A minibinder against a bacterial retroviral aspartyl protease

A phenylalanine set in a loop, with prolines and short stretches of strand nearby, marked the site studied on a bacterial retroviral aspartyl protease. The starting design, an 88-residue minibinder, met this surface mainly through side chains on its own strands.

Target sequence: MGRIVAQITVGNFAFPEQRFECAAMVDTGASHLTLPNSWKDKLGSFPINRNETLHMANQSTIAGQVCGPVKIEIEGFEAIASEVLFIEMDEADGGYEPLLGYIPLEQSKAAVDMLGHRLVPVKHLDLK

Starting binder sequence: SMNIDGFEIDVYDMDVEVKKMSNGTVFWFFTIKPLIRNENVDEYVPAKAFVIFKEDKPGDYEAYVLRTPPQFTKLIEKATLELYEEVR

Modelled complex:
């Protein structure tokens, strides 16, 4: 998949003043909005806070922490309530690369336009 | 079972947790496994939902439905509100 970057705002419903903006790489192979552990301080404490073991494509595992509820607003889309996954991330070129996974994309009704390298609105499936 | 908007909803498995934050905000977490049926057909559709009620004071809440197919969000919100009113 070509590289697609979305601008997002992330907030903590428990402490609404704790929020930030960042760029996140669209990665439908990830489930959650995925953030570096070092960013936990930006959002404060969470009423949801559980540890998870993640199974990577190469069969390795890493530890993660799922926290929420968080408010996620992808620029151009309606804000949603979701959960965030914190993991230990490698810092590249002085920065981190957050991942925007398929759950917040589906909740936002966003589809990937691979030719345009952007997110576009999608009509969700009806109950038929 | 409940009847909401022409659907029959049977919640056979429910877990409720309550957490109070340091700023006084109370969160209610409902983990439910509803069975959903249109009243005009005999087929149930199983679903899973995680519903959060953020309560700044008693009875003053905001609800958030997570981990459910988007087409069921409004239905699940209404169903869980009835459960929340019963247990709070």
């Amino acid at each position: 998949m070509g590289r697609i970057v979305a601008q997002i705002t992330v907030g903590n419903f428990a402490f609404p003043e704790q929020r930030f903006e960042c760029a996140a790489m669209v990665d439908t192979g990830a489930s959650h909005l995925t953030l570096p552990n070092s960013w936990k301080d930006k959002l404060g404490s969470f009423p949801i806070n559980r540890n998870e073991t993640l199974h990577m494509a190469n069969q390795s595992t890493i530890a993660g922490q799922v926290c929420g509820p968080v408010k996620i607003e992808i620029e151009g889309f309606e804000a949603i309530a979701s959960e965030v996954l914190f993991i230990e991330m490698d810092e590249a070129d002085g920065g981190y690369e957050p991942l925007l996974g398929y759950i917040p994309l589906e909740q936002s009704k966003a589809a990937v336009d691979m030719l345009g390298h952007r997110l576009v609105p999608v009509k969700h499936l009806d109950l038929k | 079972s409940m009847n909401i908007d022409g659907f029959e909803i049977d919640v056979y498995d429910m877990d409720v947790e309550v957490k109070k934050m340091s700023n006084g905000t109370v969160f209610w977490f409902f983990t439910i496994k509803p069975l959903i049926r249109n009243e005009n057909v005999d087929e149930y559709v199983p679903a899973k939902a995680f519903v959060i009620f953020k309560e700044d004071k008693p009875g003053d809440y905001e609800a958030y439905v997570l981990r459910t197919p988007p087409q069921f969000t409004k239905l699940i919100e209404k169903a869980t509100l009835e459960l929340y009113e019963e247990v709070r």

In each round, substitutions were made in the best design so far and the variant was compared with that design. All structures and binding outcomes were computational estimates, and none was measured.

1. Asn23→Trp sharply lowered predicted affinity. In a binder loop, Asn23 had hydrogen-bonded to the backbone of target Ala14 and rested against target Phe15. With tryptophan, the binder could not be placed reliably, perhaps because the bulky indole could not reproduce the fit of the small amide. The starting design was retained.

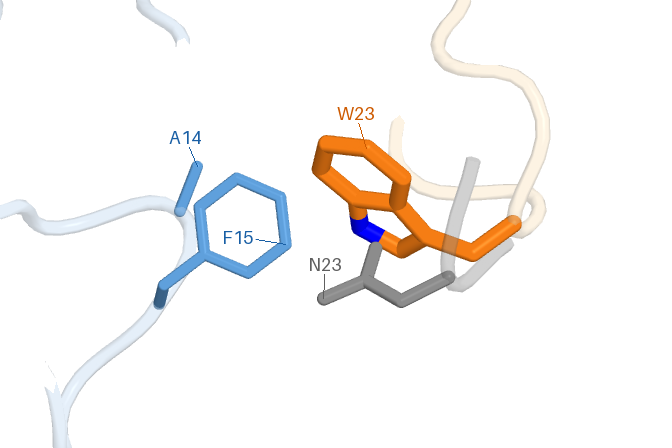
Asn23→Trp beside target Ala14 and Phe15, with the old side chain in gray, the new one in orange and target residues in blue. Throughout, dashed lines are the polar contacts of just the one model drawn; the text counts only contacts that most of the models share.

2. Glu82→Arg + Glu86→Met left predicted affinity essentially unchanged. Both positions lay in the binder's helix and made no lasting contact with the target before or after, which probably explains why the change in charge mattered so little. Neither substitution was kept.

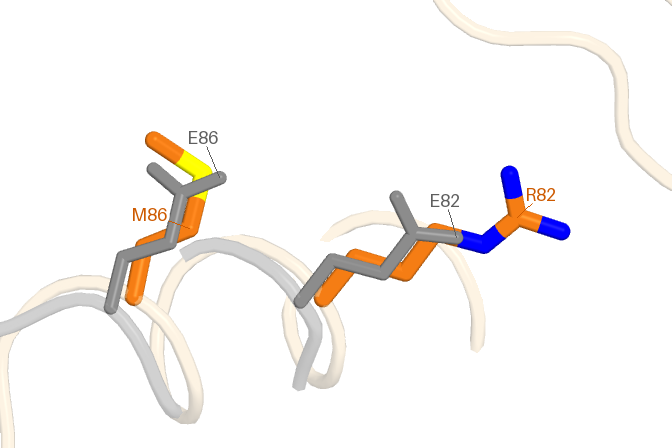
Glu82→Arg + Glu86→Met, with no target residue near enough to be drawn.

3. With Pro34→Val + Tyr64→Leu, predicted affinity rose greatly, and the variant became the best design so far. On the binder's fifth strand, Tyr64 had touched target Phe13 and Ala81; leucine kept both and also reached target Pro69. Binder Lys54 gained packing against target Phe13, whereas position 34, on the third strand, stayed out of steady contact. A compact, nonpolar side chain appeared to suit this hydrophobic patch, although this round alone could not separate the two substitutions.

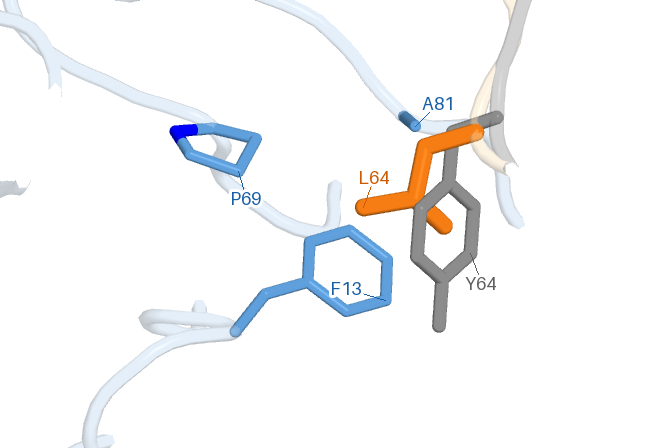
Tyr64→Leu with target Phe13, Pro69 and Ala81.

4. Phe27→Arg + Gln71→Trp was expected to reduce affinity severely and was discarded. Phe27, on the binder's third strand, had nestled among target Phe13, Ala14, Pro47 and Pro69, while Gln71 in the helix only grazed target Lys128. No dependable binding arrangement emerged for the variant. Placing a charge in a nonpolar cluster was a plausible cause, but the tryptophan may have contributed.

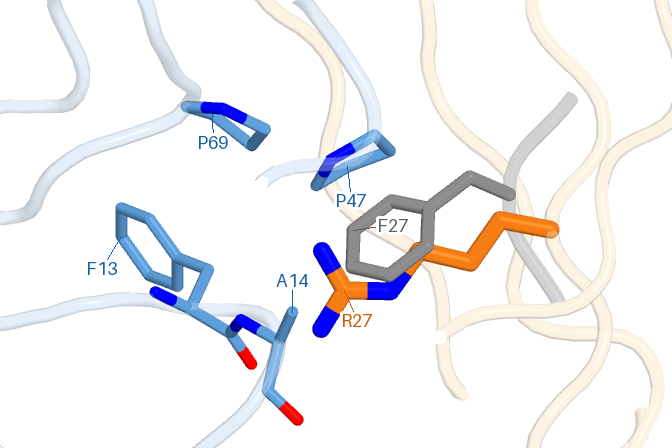
Phe27→Arg, overlaid on the earlier design's pose, with target Phe13, Ala14, Pro47 and Pro69.

5. After Ser22→Ala + Phe27→Asn, predicted affinity fell steeply, and the pair was dropped. Binder Ser22, in a loop, had only brushed target Phe15, so the loss of the Phe27 ring seemed the likelier cause: a small polar amide offers little hydrophobic surface. This remained an inference, since the variant's position on the target was uncertain.

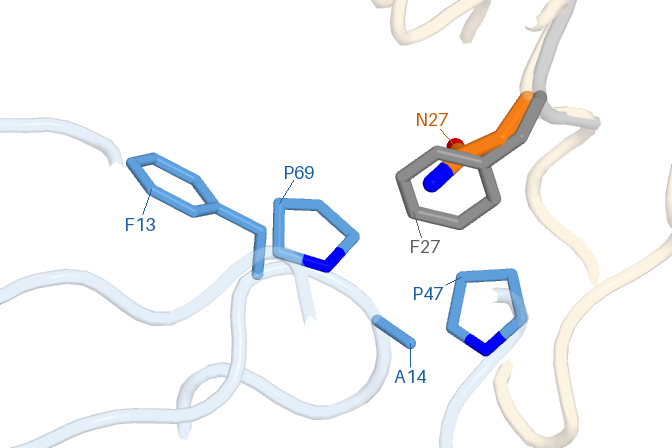
Phe27→Asn, overlaid on the earlier design's pose, among target Phe13, Ala14, Pro47 and Pro69.

6. Val41→Ile + Leu66→Ile increased predicted affinity, and both were carried forward. On the fifth strand, Ile66 kept leucine's contacts with target Ala81, Ser82 and Glu83, gave up target Pro69, and formed a hydrogen bond from its backbone to target Gln107. Binder Ile52 also gained target Ile48. The β-branched isoleucine may have steadied the strand, although an indirect effect of position 41, which had no stable target contact, was not excluded.

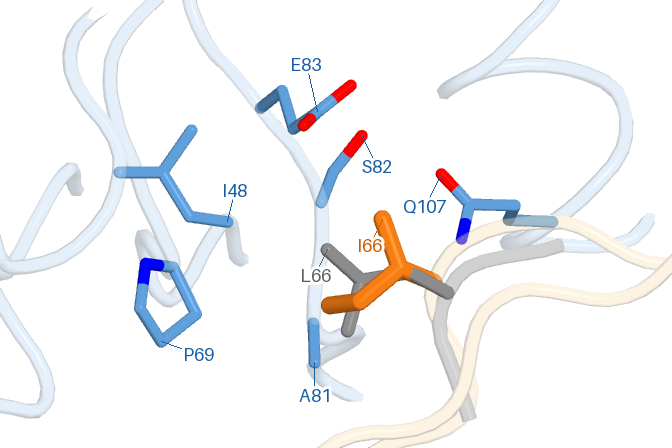
Leu66→Ile with target Ile48, Pro69, Ala81, Ser82, Glu83 and Gln107.

7. Phe27→Tyr + Ile66→Gly gave a far lower predicted affinity and was rejected. The complex could no longer be modelled with confidence. Tyrosine brought a hydroxyl to a ring that had faced nonpolar target residues, while glycine removed the side chain lying along target Ala81 to Glu83 and probably loosened the strand. Either change could have been responsible.

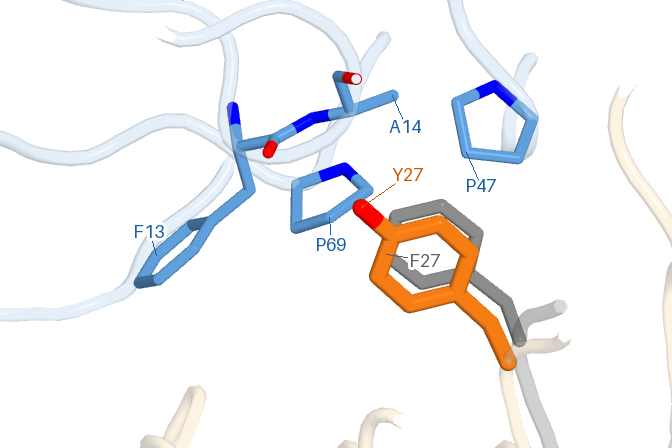
Phe27→Tyr with target Phe13, Ala14, Pro47 and Pro69.

8. Leu64→Tyr decreased predicted affinity greatly, so leucine stayed. The restored tyrosine touched target Phe13 and Ala81 but not Pro69; binder Ile52 also lost target Ile48, and binder Ile66 lost target Glu83. This reversal isolated the preference for leucine and suggested that the larger ring kept neighbouring side chains from settling onto the target.

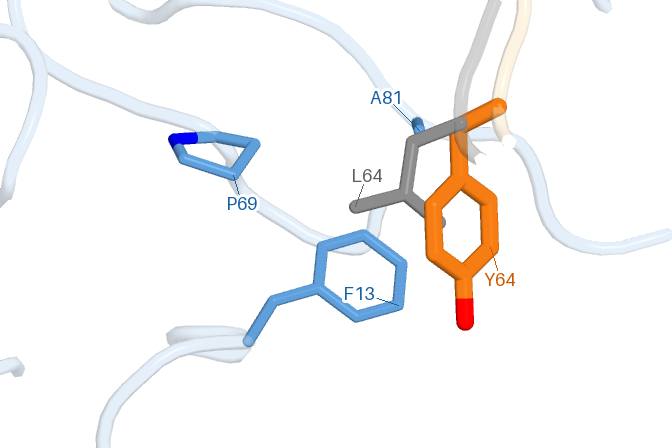
Leu64→Tyr with target Phe13, Pro69 and Ala81.

9. With Asn23→Ile, predicted affinity fell, and asparagine was retained. Isoleucine still lay against target Phe15, but the hydrogen bond to the backbone of target Ala14 disappeared. Binder Met21 also parted from that alanine, and binder Ile66 from target Ser82. Together with the tryptophan result, this pointed to a role for the small polar amide in positioning the loop.

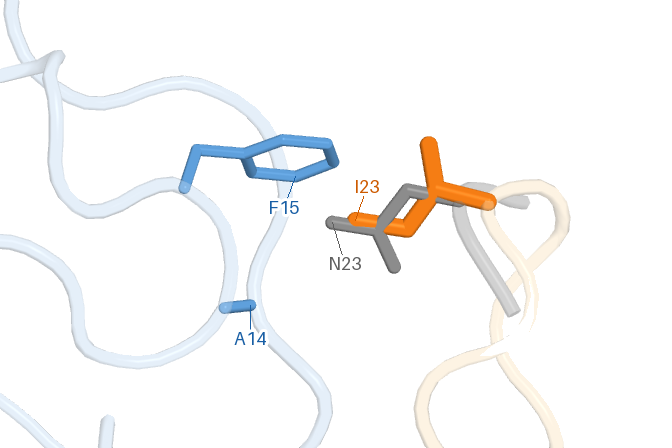
Asn23→Ile beside target Ala14 and Phe15.

10. Glu62→Ala + Leu64→Lys caused a large fall in predicted affinity and was set aside. Neither fifth-strand position remained in steady contact, and binder Ile66 lost target Glu83. Glu62 had merely skimmed target Phe13, whereas Leu64 had covered target Phe13, Pro69 and Ala81, so the lysine's charge, poorly matched to that patch, was the more probable cause.

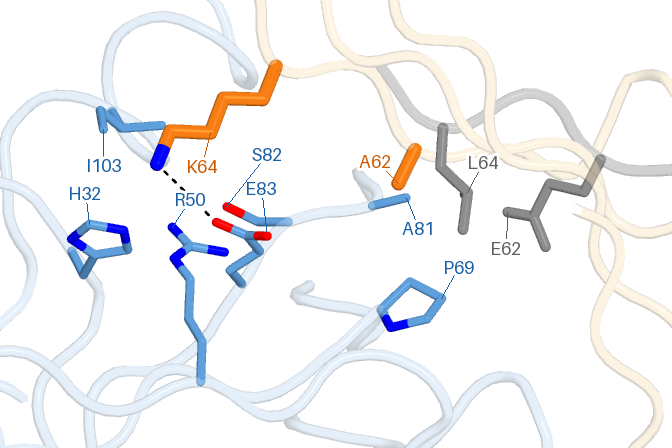
Glu62→Ala + Leu64→Lys, with the old binder overlaid on the new pose, near target residues including Arg50, Pro69, Ala81 and Glu83.

11. For Asp56→Ser + Leu64→Tyr, predicted affinity was much lower, and neither was adopted. Position 56, in a binder loop, had no persistent target contact in either form. The contacts lost were those seen in round 8, so tyrosine alone seemed sufficient to explain the result.

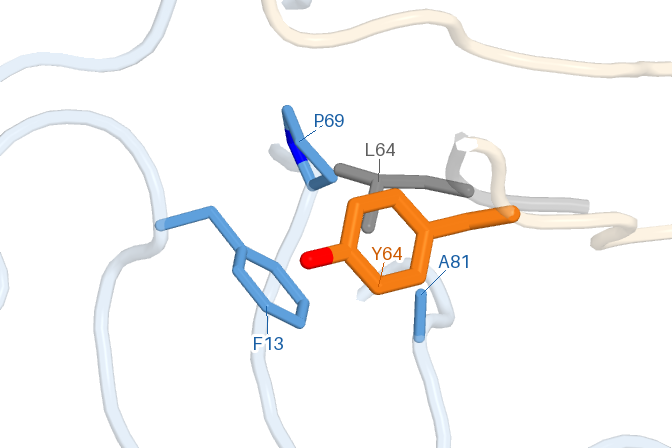
Leu64→Tyr beside target Phe13, Pro69 and Ala81.

12. Lys19→Ser + Leu64→Lys was expected to reduce affinity greatly and was not kept. The binder adopted a different pose. On its second strand, Lys19 had lain against target Pro47 and hydrogen-bonded to its backbone; serine bonded instead to the backbone of target Ala81. Lys64 left leucine's patch for target Pro47. Disturbing both attachment points may have caused the shift.

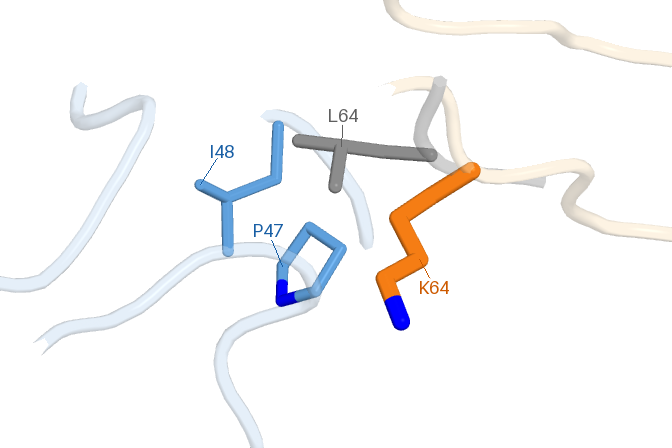
Leu64→Lys, with the old binder overlaid on the new pose, near target Pro47 and Ile48.

13. Following Leu64→Phe + Ile66→Ser, predicted affinity decreased sharply, and the variant was abandoned. Phenylalanine, like tyrosine, missed target Pro69, and serine made only glancing contact with target Ala81 and Gln107. Binder Ile52 lost target Ile48. New contacts of binder Phe29 with target Pro69 and binder Pro70 with target Lys109 apparently did not compensate.

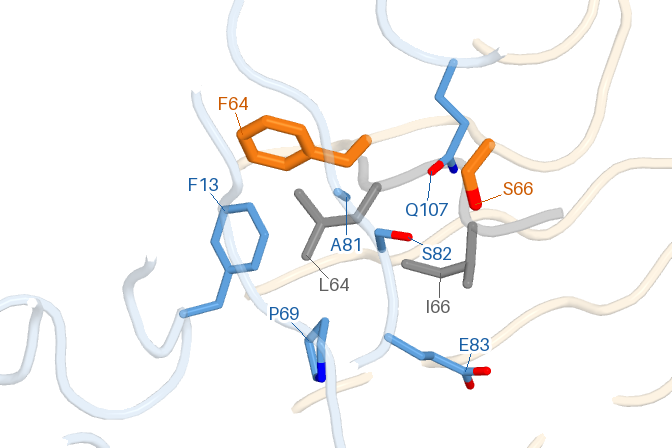
Leu64→Phe + Ile66→Ser with target Phe13, Pro69, Ala81, Ser82, Glu83 and Gln107.

14. Leu64→Trp + Ile66→His lowered predicted affinity by a wide margin and was discarded. Tryptophan reached target Ile80 in place of Pro69. Histidine hydrogen-bonded to the backbone of target Ala81 but lost target Glu83 and Gln107, and binder Ile52 again left target Ile48. The new hydrogen bond seemed insufficient to offset a poorer fit of the rings.

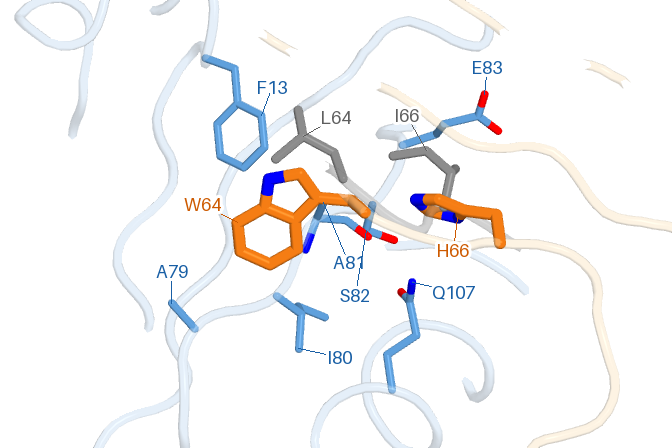
Leu64→Trp + Ile66→His with target Phe13, Ala79 to Glu83, and Gln107.

15. With Ile52→Val + Leu64→Phe, predicted affinity was far lower, so the design from round 6 stood. Shortening position 52, on the binder's fourth strand, left only marginal contact with target Ile48 and Pro69, and Phe64 again missed that proline. The effects could not be separated, but they were consistent with aromatic rings fitting poorly at position 64.

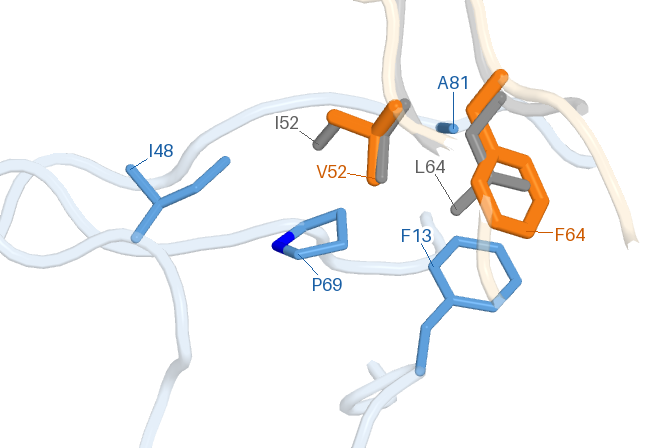
Ile52→Val + Leu64→Phe with target Phe13, Ile48, Pro69 and Ala81.

16. Pro46→Thr raised predicted affinity and was carried forward. Neither residue at this fourth-strand position steadily touched the target, yet the interface rearranged. Binder Phe29 gained target Pro69, binder Phe50 exchanged target Ile48 for Phe13, and binder Ile52 lost target Ile48 and Pro69. Binder Lys48 also approached the similarly charged target Arg50. These mixed changes did not clearly explain the gain; replacing proline restores a backbone NH and may have relaxed the strand.

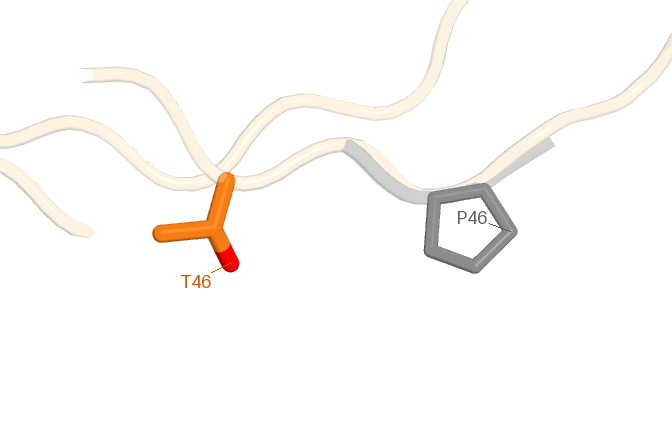
Pro46→Thr, with the old binder overlaid on the new pose and no target residue near enough to be drawn.

17. Thr25→Phe + Asn38→Trp made no appreciable difference to predicted affinity and was not retained. On the binder's third strand, Phe25 met target Pro16, where threonine had grazed target Ala14, and position 38 traded a faint contact with target Lys128 for one with Leu127. The backbone of binder Asp5 gained a hydrogen bond to target Lys128, but binder Leu75 lost target Leu127, so gains and losses may have cancelled.

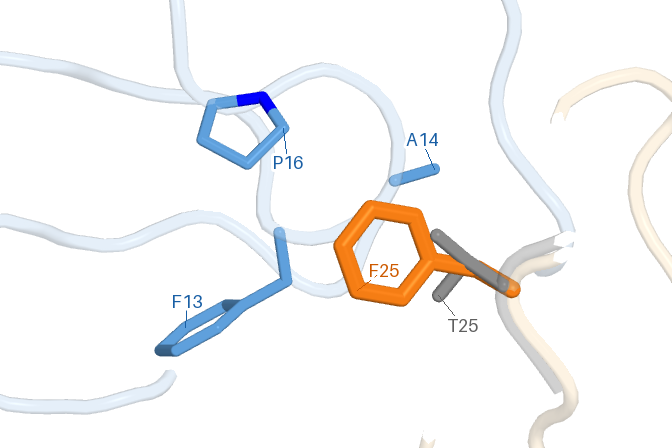
Thr25→Phe with target Phe13, Ala14 and Pro16.

18. After Asn40→His, predicted affinity stayed about level, and asparagine was kept. This binder loop residue had rested on target Lys128, which histidine scarcely reached. Contact with the target's terminal residue therefore appeared to contribute little here.

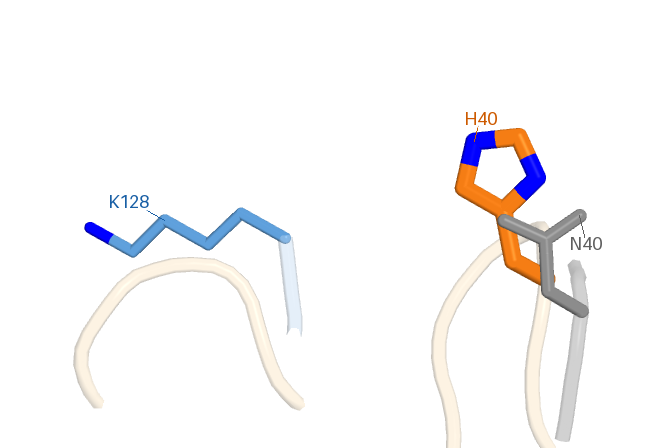
Asn40→His beside target Lys128.

The best design overall came from round 16 and carried Pro34→Val + Val41→Ile + Pro46→Thr + Tyr64→Leu + Leu66→Ile. Its predicted affinity was far higher than that of the starting design, and its interface was modelled with confidence.

Final binder sequence: SMNIDGFEIDVYDMDVEVKKMSNGTVFWFFTIKVLIRNENIDEYVTAKAFVIFKEDKPGDYEALVIRTPPQFTKLIEKATLELYEEVR

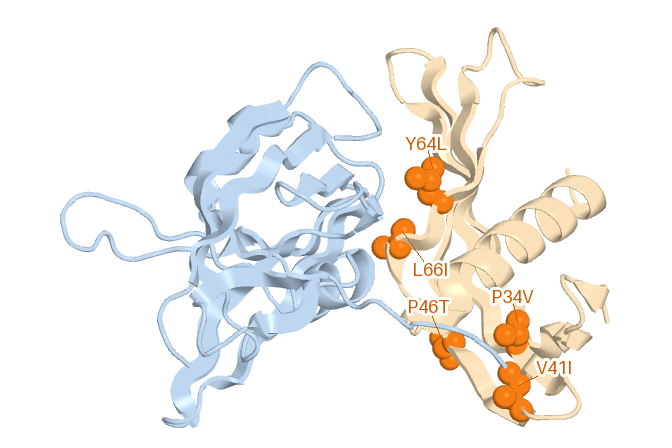
The whole final complex, with the target in pale blue, the binder in pale orange and side chains that differ from the start as orange spheres.

Overall, the predictions favored a hydrophobic sheet face over target Phe13, Pro47, Pro69 and Ala81, supplied in the final binder by Phe27, Phe29, Phe50, Ile52 and Leu64. Around it, binder Lys19 and Asn23 hydrogen-bonded to the target backbone, binder Met21 lay against target Ala14, Phe15 and Pro47, and the binder's helix covered target Leu125 and Leu127. Single substitutions supported leucine at binder position 64, a small hydrogen-bonding amide at 23, and threonine over proline at 46. Paired substitutions pointed, less conclusively, to phenylalanine at 27 and isoleucine at 66. The predictions disfavored variants with aromatic or charged residues at 64, more polar residues at 27, hydrophobic replacements at 23, or glycine, serine or histidine at 66.